# Mutating a minibinder against a Bacillus PepSY domain-containing protein

Our target was a PepSY domain-containing protein from Bacillus sp. LL01.

Target sequence: MFLFIIGNYFHEEPKLQVEMIAFNELTAEERSRILVSPKDSSVQEMTVDEELASQLNTVRVGASLYKVIFNHTQTDSKGNLFVYVDMEREEVVGKGNVGE

Starting binder: SDEMLSRAVDYLIKLVKLEKEFMNLVVSKATDPERYASQVRIIDDSFEAATEAWENGGDKEEIIEMLEDIVEMTEALIRKIRKREKELAAAAQ

In silico complex, binder last:
């Protein structure tokens, strides 16, 4: 049991690093939309297609990004807050709301 | 294994740092930040105790439990603040 719990932390470590980069680049207003913890997110690795490259301008087609969606951050007019993280450069390359 | 425990401590320290940073923001934006000062102090003191134990070669399983308790306290405080701020906003409508 204890080893199983420790093994879960190993699996969460890469996610936490991406979440820390994402959180550090949020404005105070964006951070205030998070309810309890920045760890309450989903992190999806993705490859940049032509549409996304044209939207972001700072990334090339075929580049690898992480999309961090902060759960439970929707407002009356906006879906959940998300951030694109380029782990090679360790920086945020875009932000938005789900459904925009 | 001892290596697994050490990596778990490292993970939990990073998590506590992130959640404390967020807690401090939430407290700073609260209507009455002083309301939560004693709970913030308990969390801060507990984290210093855990990191000092880690730096001094303390028992890793005990340090993990200390850090897990700190995560729980931090998240509980954040939830408490969020609930009260929502209630205050509703009352102001």
């Amino acid at each position: 049991m204890f080893l199983f719990i420790i093994g879960n932390y190993f699996h969460e470590e890469p996610k936490l690093q991406v979440e820390m980069i994402a959180f550090n680049e949020l404005t105070a207003e964006e951070r205030s939309r998070i309810l309890v913890s920045p760890k309450d997110s989903s992190v999806q690795e993705m490859t940049v297609d032509e549409e996304l490259a044209s939207q972001l301008n700072t990334v090339r087609v075929g580049a690898s990004l992480y999309k961090v969606i902060f759960n439970h951050t929707q407002t009356d007019s906006k879906g959940n807050l998300f951030v694109y993280v380029d782990m090679e450069r360790e920086e945020v390359v875009g932000k938005g709301n789900v459904g925009e | 294994s001892d290596e697994m425990l050490s990596r778990a401590v490292d993970y939990l320290i990073k998590l506590v740092k992130l959640e404390k940073e967020f807690m401090n923001l939430v407290v700073s934006k609260a209507t009455d930040p002083e309301r939560y000062a004693s709970q913030v102090r308990i969390i801060d003191d507990s984290f210093e105790a855990a990191t000092e134990a880690w730096e001094n070669g303390g028992d890793k399983e005990e340090i993990i439990e200390m850090l897990e308790d700190i995560v729980e306290m931090t998240e509980a405080l954040i939830r408490k603040i969020r609930k009260r701020e929502k209630e205050l906003a509703a009352a102001a409508q």

Every structure and binding outcome you will meet here was computed, not measured.

## L18->W

We began with L18->W in the binder's first helix, and predicted affinity rose. Leucine had rested against the target's M20, F23 and P38. Tryptophan kept those partners and also reached the target's L16, E19 and K39. Its broad ring probably covered more of this largely nonpolar patch, outweighing a few contacts lost elsewhere. This variant became the current lead.

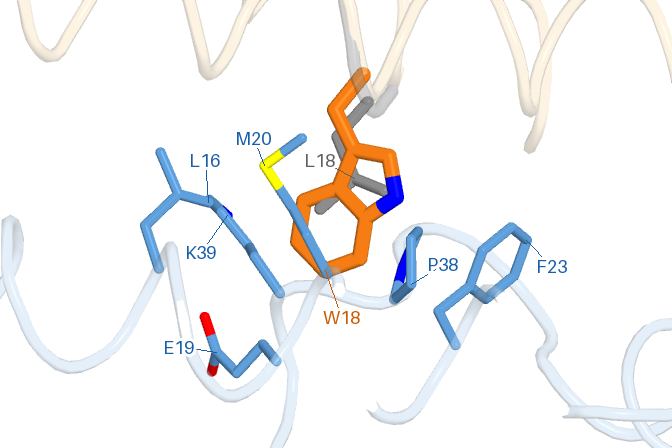
L18->W beside target L16, E19, M20, F23, P38 and K39, with the old side chain gray, the new one orange and target residues blue. Here and below, any dashes link polar atoms that lie close in one sampled model; the text counts only contacts that most of the models share.

## L15->F

With L15->F in place, predicted binding fell sharply. Leucine, one helical turn from W18, had touched the target's K39. With phenylalanine, the binder could not be placed reliably on the target. Perhaps the rigid ring needed more room than the site offered. We kept leucine.

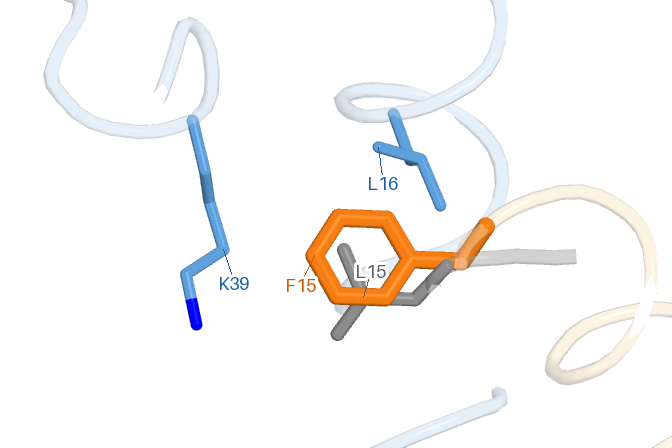
L15->F with target L16 and K39.

## E65->A

It seemed that E65->A left predicted affinity about where it was. This position in the binder's third helix had no consistent partner on the target, before or after, so the acidic group apparently contributed little. The current lead stood.

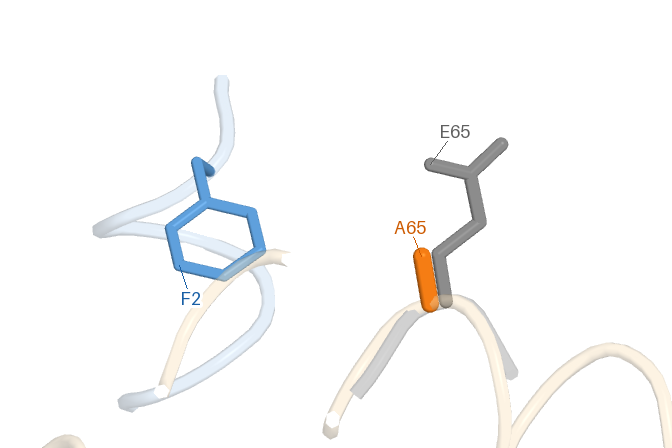
E65->A near target F2.

## E65->I

Introduced at the same spot, E65->I was a neutral change for modelled binding. Might a larger hydrophobic side chain have found something to hold? Isoleucine made no lasting contact with the target either, and glutamate stayed.

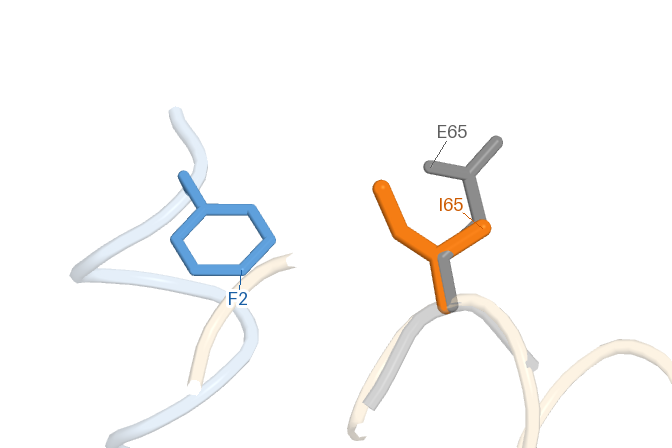
E65->I near target F2.

## R82->Y

Versus the current lead, the R82->Y variant was predicted to be a much weaker binder. From the third helix, arginine had hydrogen-bonded to the backbone of the target's loop residues I34 and L35. Tyrosine still leaned on L35 but made neither bond, and the salt bridge from binder E75 to target K39 also disappeared. Arginine's long reach and multiple hydrogen-bond donors probably suited that backbone, and we retained it.

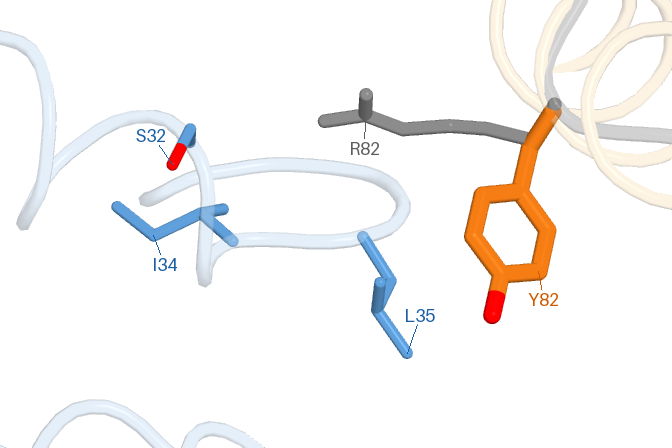
R82->Y with target S32, I34 and L35.

## W18->N

We next modified the binder through W18->N, and its computed affinity dropped steeply. Of tryptophan's broad footprint, asparagine retained only the target's M20. A short polar amide presumably left the nonpolar patch uncovered, and a new contact between binder F22 and target L35 did not compensate. We stayed with tryptophan.

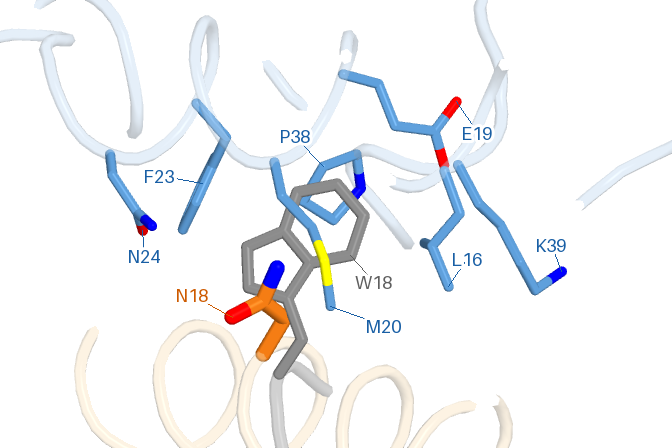
W18->N with target L16, E19, M20, F23, N24, P38 and K39.

## W18->M

With W18->M in place, predicted binding stayed about level. Methionine reached the target's L16, M20, F23, P38 and K39, missing only its E19. Nearby, binder K14, E19 and E21 gained contacts with target M20, S37 and F23, respectively.

Notice that an aromatic ring was apparently optional. Tryptophan and methionine both extended to L16 and K39, which leucine and asparagine had not, suggesting that nonpolar reach mattered. With no clear gain, the current lead kept W18.

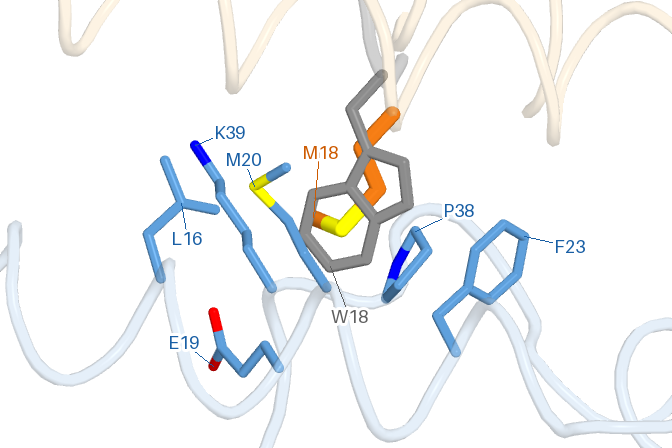
W18->M with target L16, E19, M20, F23, P38 and K39.

## L5->D

L5->D appeared to leave computed affinity essentially unchanged. Near the start of the binder's first helix, leucine had no persistent hold on the target in the current lead, and aspartate found none. The charge was probably tolerated because the position was peripheral. We did not adopt it.

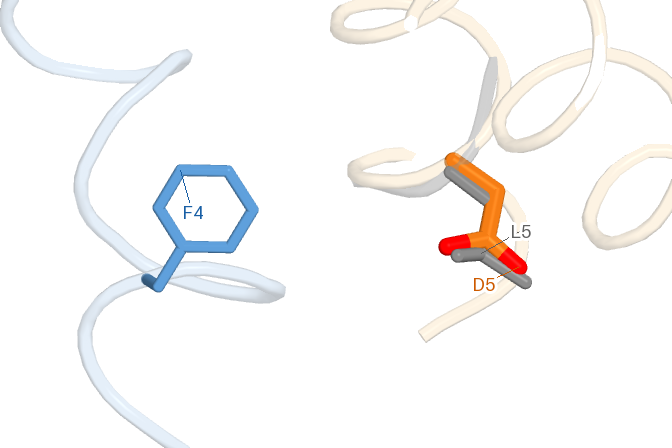
L5->D near target F4.

## M4->F

Introduced next door, M4->F was neutral for predicted binding. Methionine had lain against the target's I6 and F10, and phenylalanine met the same residues. Either hydrophobic side chain seemed adequate for that surface, so methionine remained.

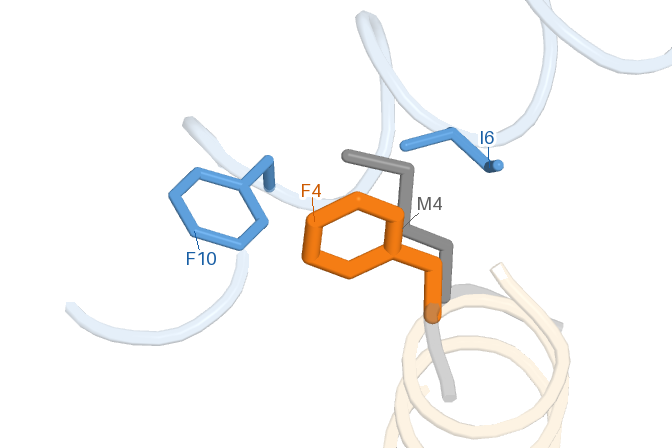
M4->F with target I6 and F10.

## L5->F

Against the current lead, the L5->F variant was predicted to be about as good a binder. Unlike leucine or aspartate, the ring settled against the target's F2 and I6. The contacts alone did not explain why this brought no benefit, but they reminded us that touching more of a target need not improve a design. We left L5 alone.

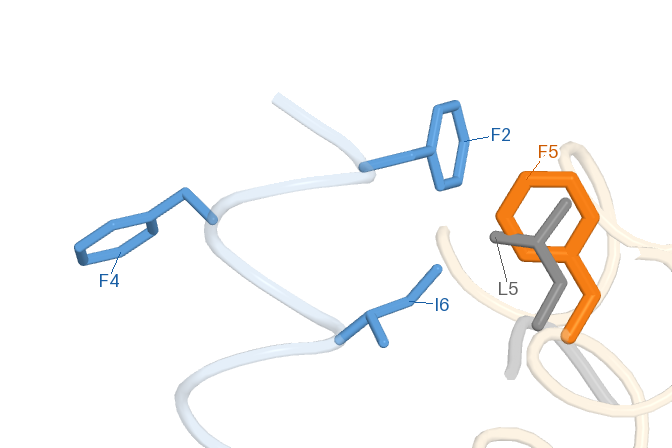
L5->F with target F2, F4 and I6.

## L15->Y

We then altered the binder through L15->Y, and its modelled affinity fell a long way. Where leucine had nestled against target K39, tyrosine left us without a trustworthy binding arrangement, just as phenylalanine had. The shared result pointed toward the bulky ring as the difficulty, though we had no dependable contacts to confirm a clash. Leucine stayed.

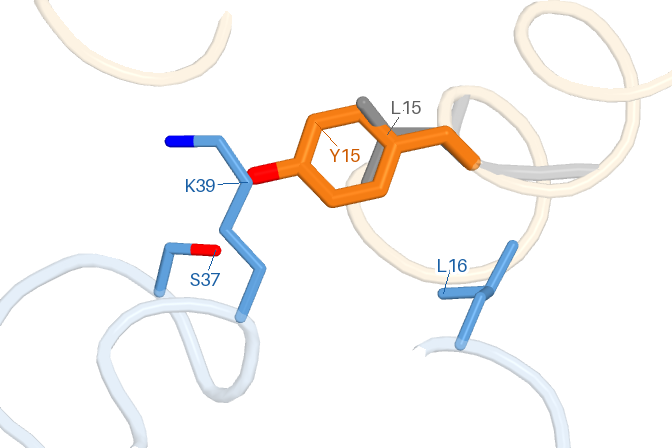
L15->Y, with the variant laid onto the earlier design's pose, beside target L16, S37 and K39.

## L25->F

With L25->F in place, predicted binding rose. Farther along the binder's first helix, leucine had touched only the target's R31. Phenylalanine spread across A28, R31 and S32 on a target helix, while binder R82 gained a hydrogen bond to the backbone of S32. The flat ring probably fitted this surface more fully, and may have helped seat the neighboring arginine. This variant, carrying L18->W + L25->F, became the current lead.

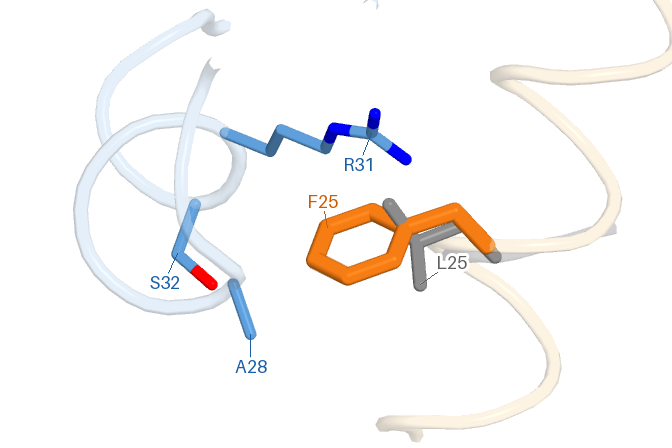
L25->F with target A28, R31 and S32.

## F22->L

It seemed that F22->L left predicted affinity far lower. Sitting between binder W18 and F25, phenylalanine had contacted the target's F23 and its loop residues I34, V36, S37 and P38. With leucine, no convincing bound structure emerged. Hydrophobicity alone was apparently insufficient, and the ring's size and shape probably mattered. We held on to F22.

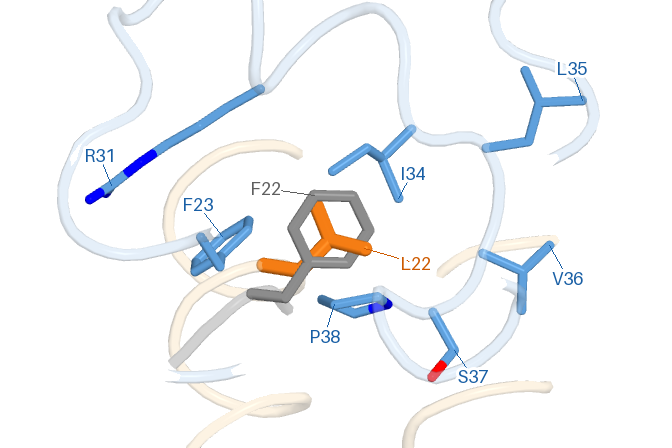
F22->L with target F23, R31, I34, L35, V36, S37 and P38.

## F25->Y

Introduced into the current lead, F25->Y was a major setback for predicted binding. Tyrosine hydrogen-bonded to the backbone of target A28 and still touched R31, but no longer lay snugly against A28 and S32. Binder R82 gained contact with target L35 while losing its bond to the S32 backbone. Accommodating the hydroxyl may have displaced the ring, costing more than the new bond returned. We kept phenylalanine.

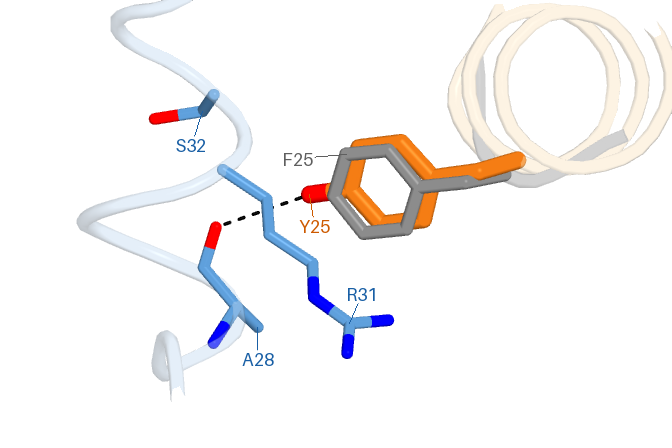
F25->Y with target A28, R31 and S32.

## A37->K

Versus the current lead, the A37->K variant was probably an equally good binder, according to the prediction. This position in the binder's second helix did not engage the target as either alanine or lysine, so the added charge likely had nothing there to act on. We did not carry it forward.

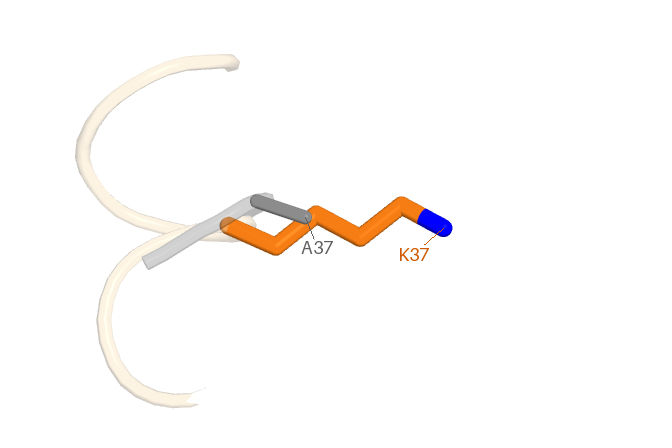
A37->K, with no target residue close enough to be drawn.

## F22->D

We modified the binder through F22->D, and its predicted affinity plunged. Aspartate gave up the ring's nonpolar contacts, instead forming a hydrogen bond to target S37 and a salt bridge with K39. The whole binder shifted: its F25 moved against target I34, V36 and S37, while binder L5, L15 and E19 lost their links to target I6, K39 and S37, respectively. As with leucine, removing the ring seemed to remove an anchor, and the new polar bonds did not replace it. F22 remained.

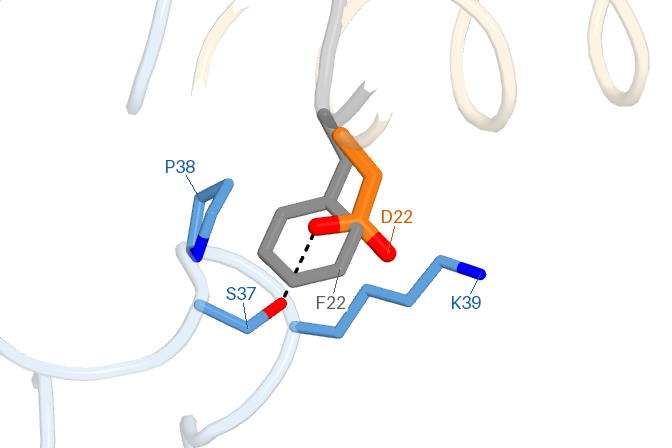
F22->D, with the old binder laid onto the new pose, beside target S37, P38 and K39.

## The final design

The best design overall carried L18->W + L25->F. It was predicted to bind far better than the starting binder, with a confidently modelled interface.

Final binder: SDEMLSRAVDYLIKLVKWEKEFMNFVVSKATDPERYASQVRIIDDSFEAATEAWENGGDKEEIIEMLEDIVEMTEALIRKIRKREKELAAAAQ

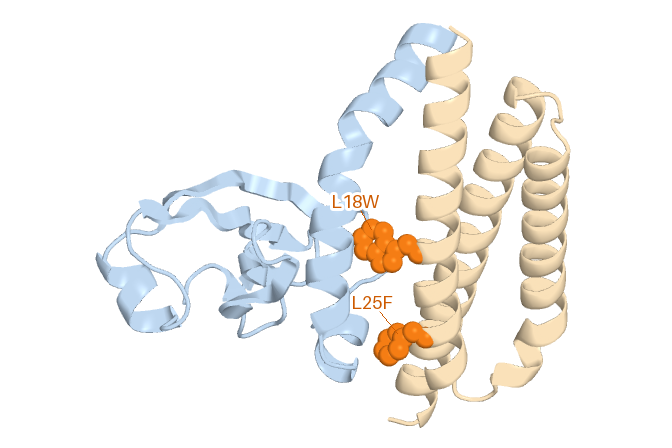
The whole final complex, with the target pale blue, the binder pale orange and the side chains that differ from the start as orange spheres.

## What this target wants from a binder

The predictions favored a hydrophobic stripe along the binder's first helix, with a particular shape at each position. Position 18 did best with tryptophan or methionine, long enough to span the target's L16, M20, F23, P38 and K39. Position 22 called for phenylalanine against target F23 and the loop from I34 to P38. Position 25 preferred phenylalanine against target A28, R31 and S32, while position 15 favored leucine over either ring tried. From the third helix, R82 supplied hydrogen bonds to the target backbone at S32, I34 and L35.

Other modelled contacts went untested, including the binder R7 salt bridge to target E13, binder Y11 against the target helix around Y9 and L16, and hydrogen bonds from binder E19 and E68 to target S37 and Y9. Binder positions 4, 5, 37 and 65 tolerated the mutations tried but offered no clear gain.

What should you avoid? The predictions argued against aromatic rings at binder position 15, a short polar residue at 18, smaller side chains at 22, and tyrosine at 25 or 82. At positions 22 and 25 especially, they favored keeping a close nonpolar fit over trading it for a new hydrogen bond.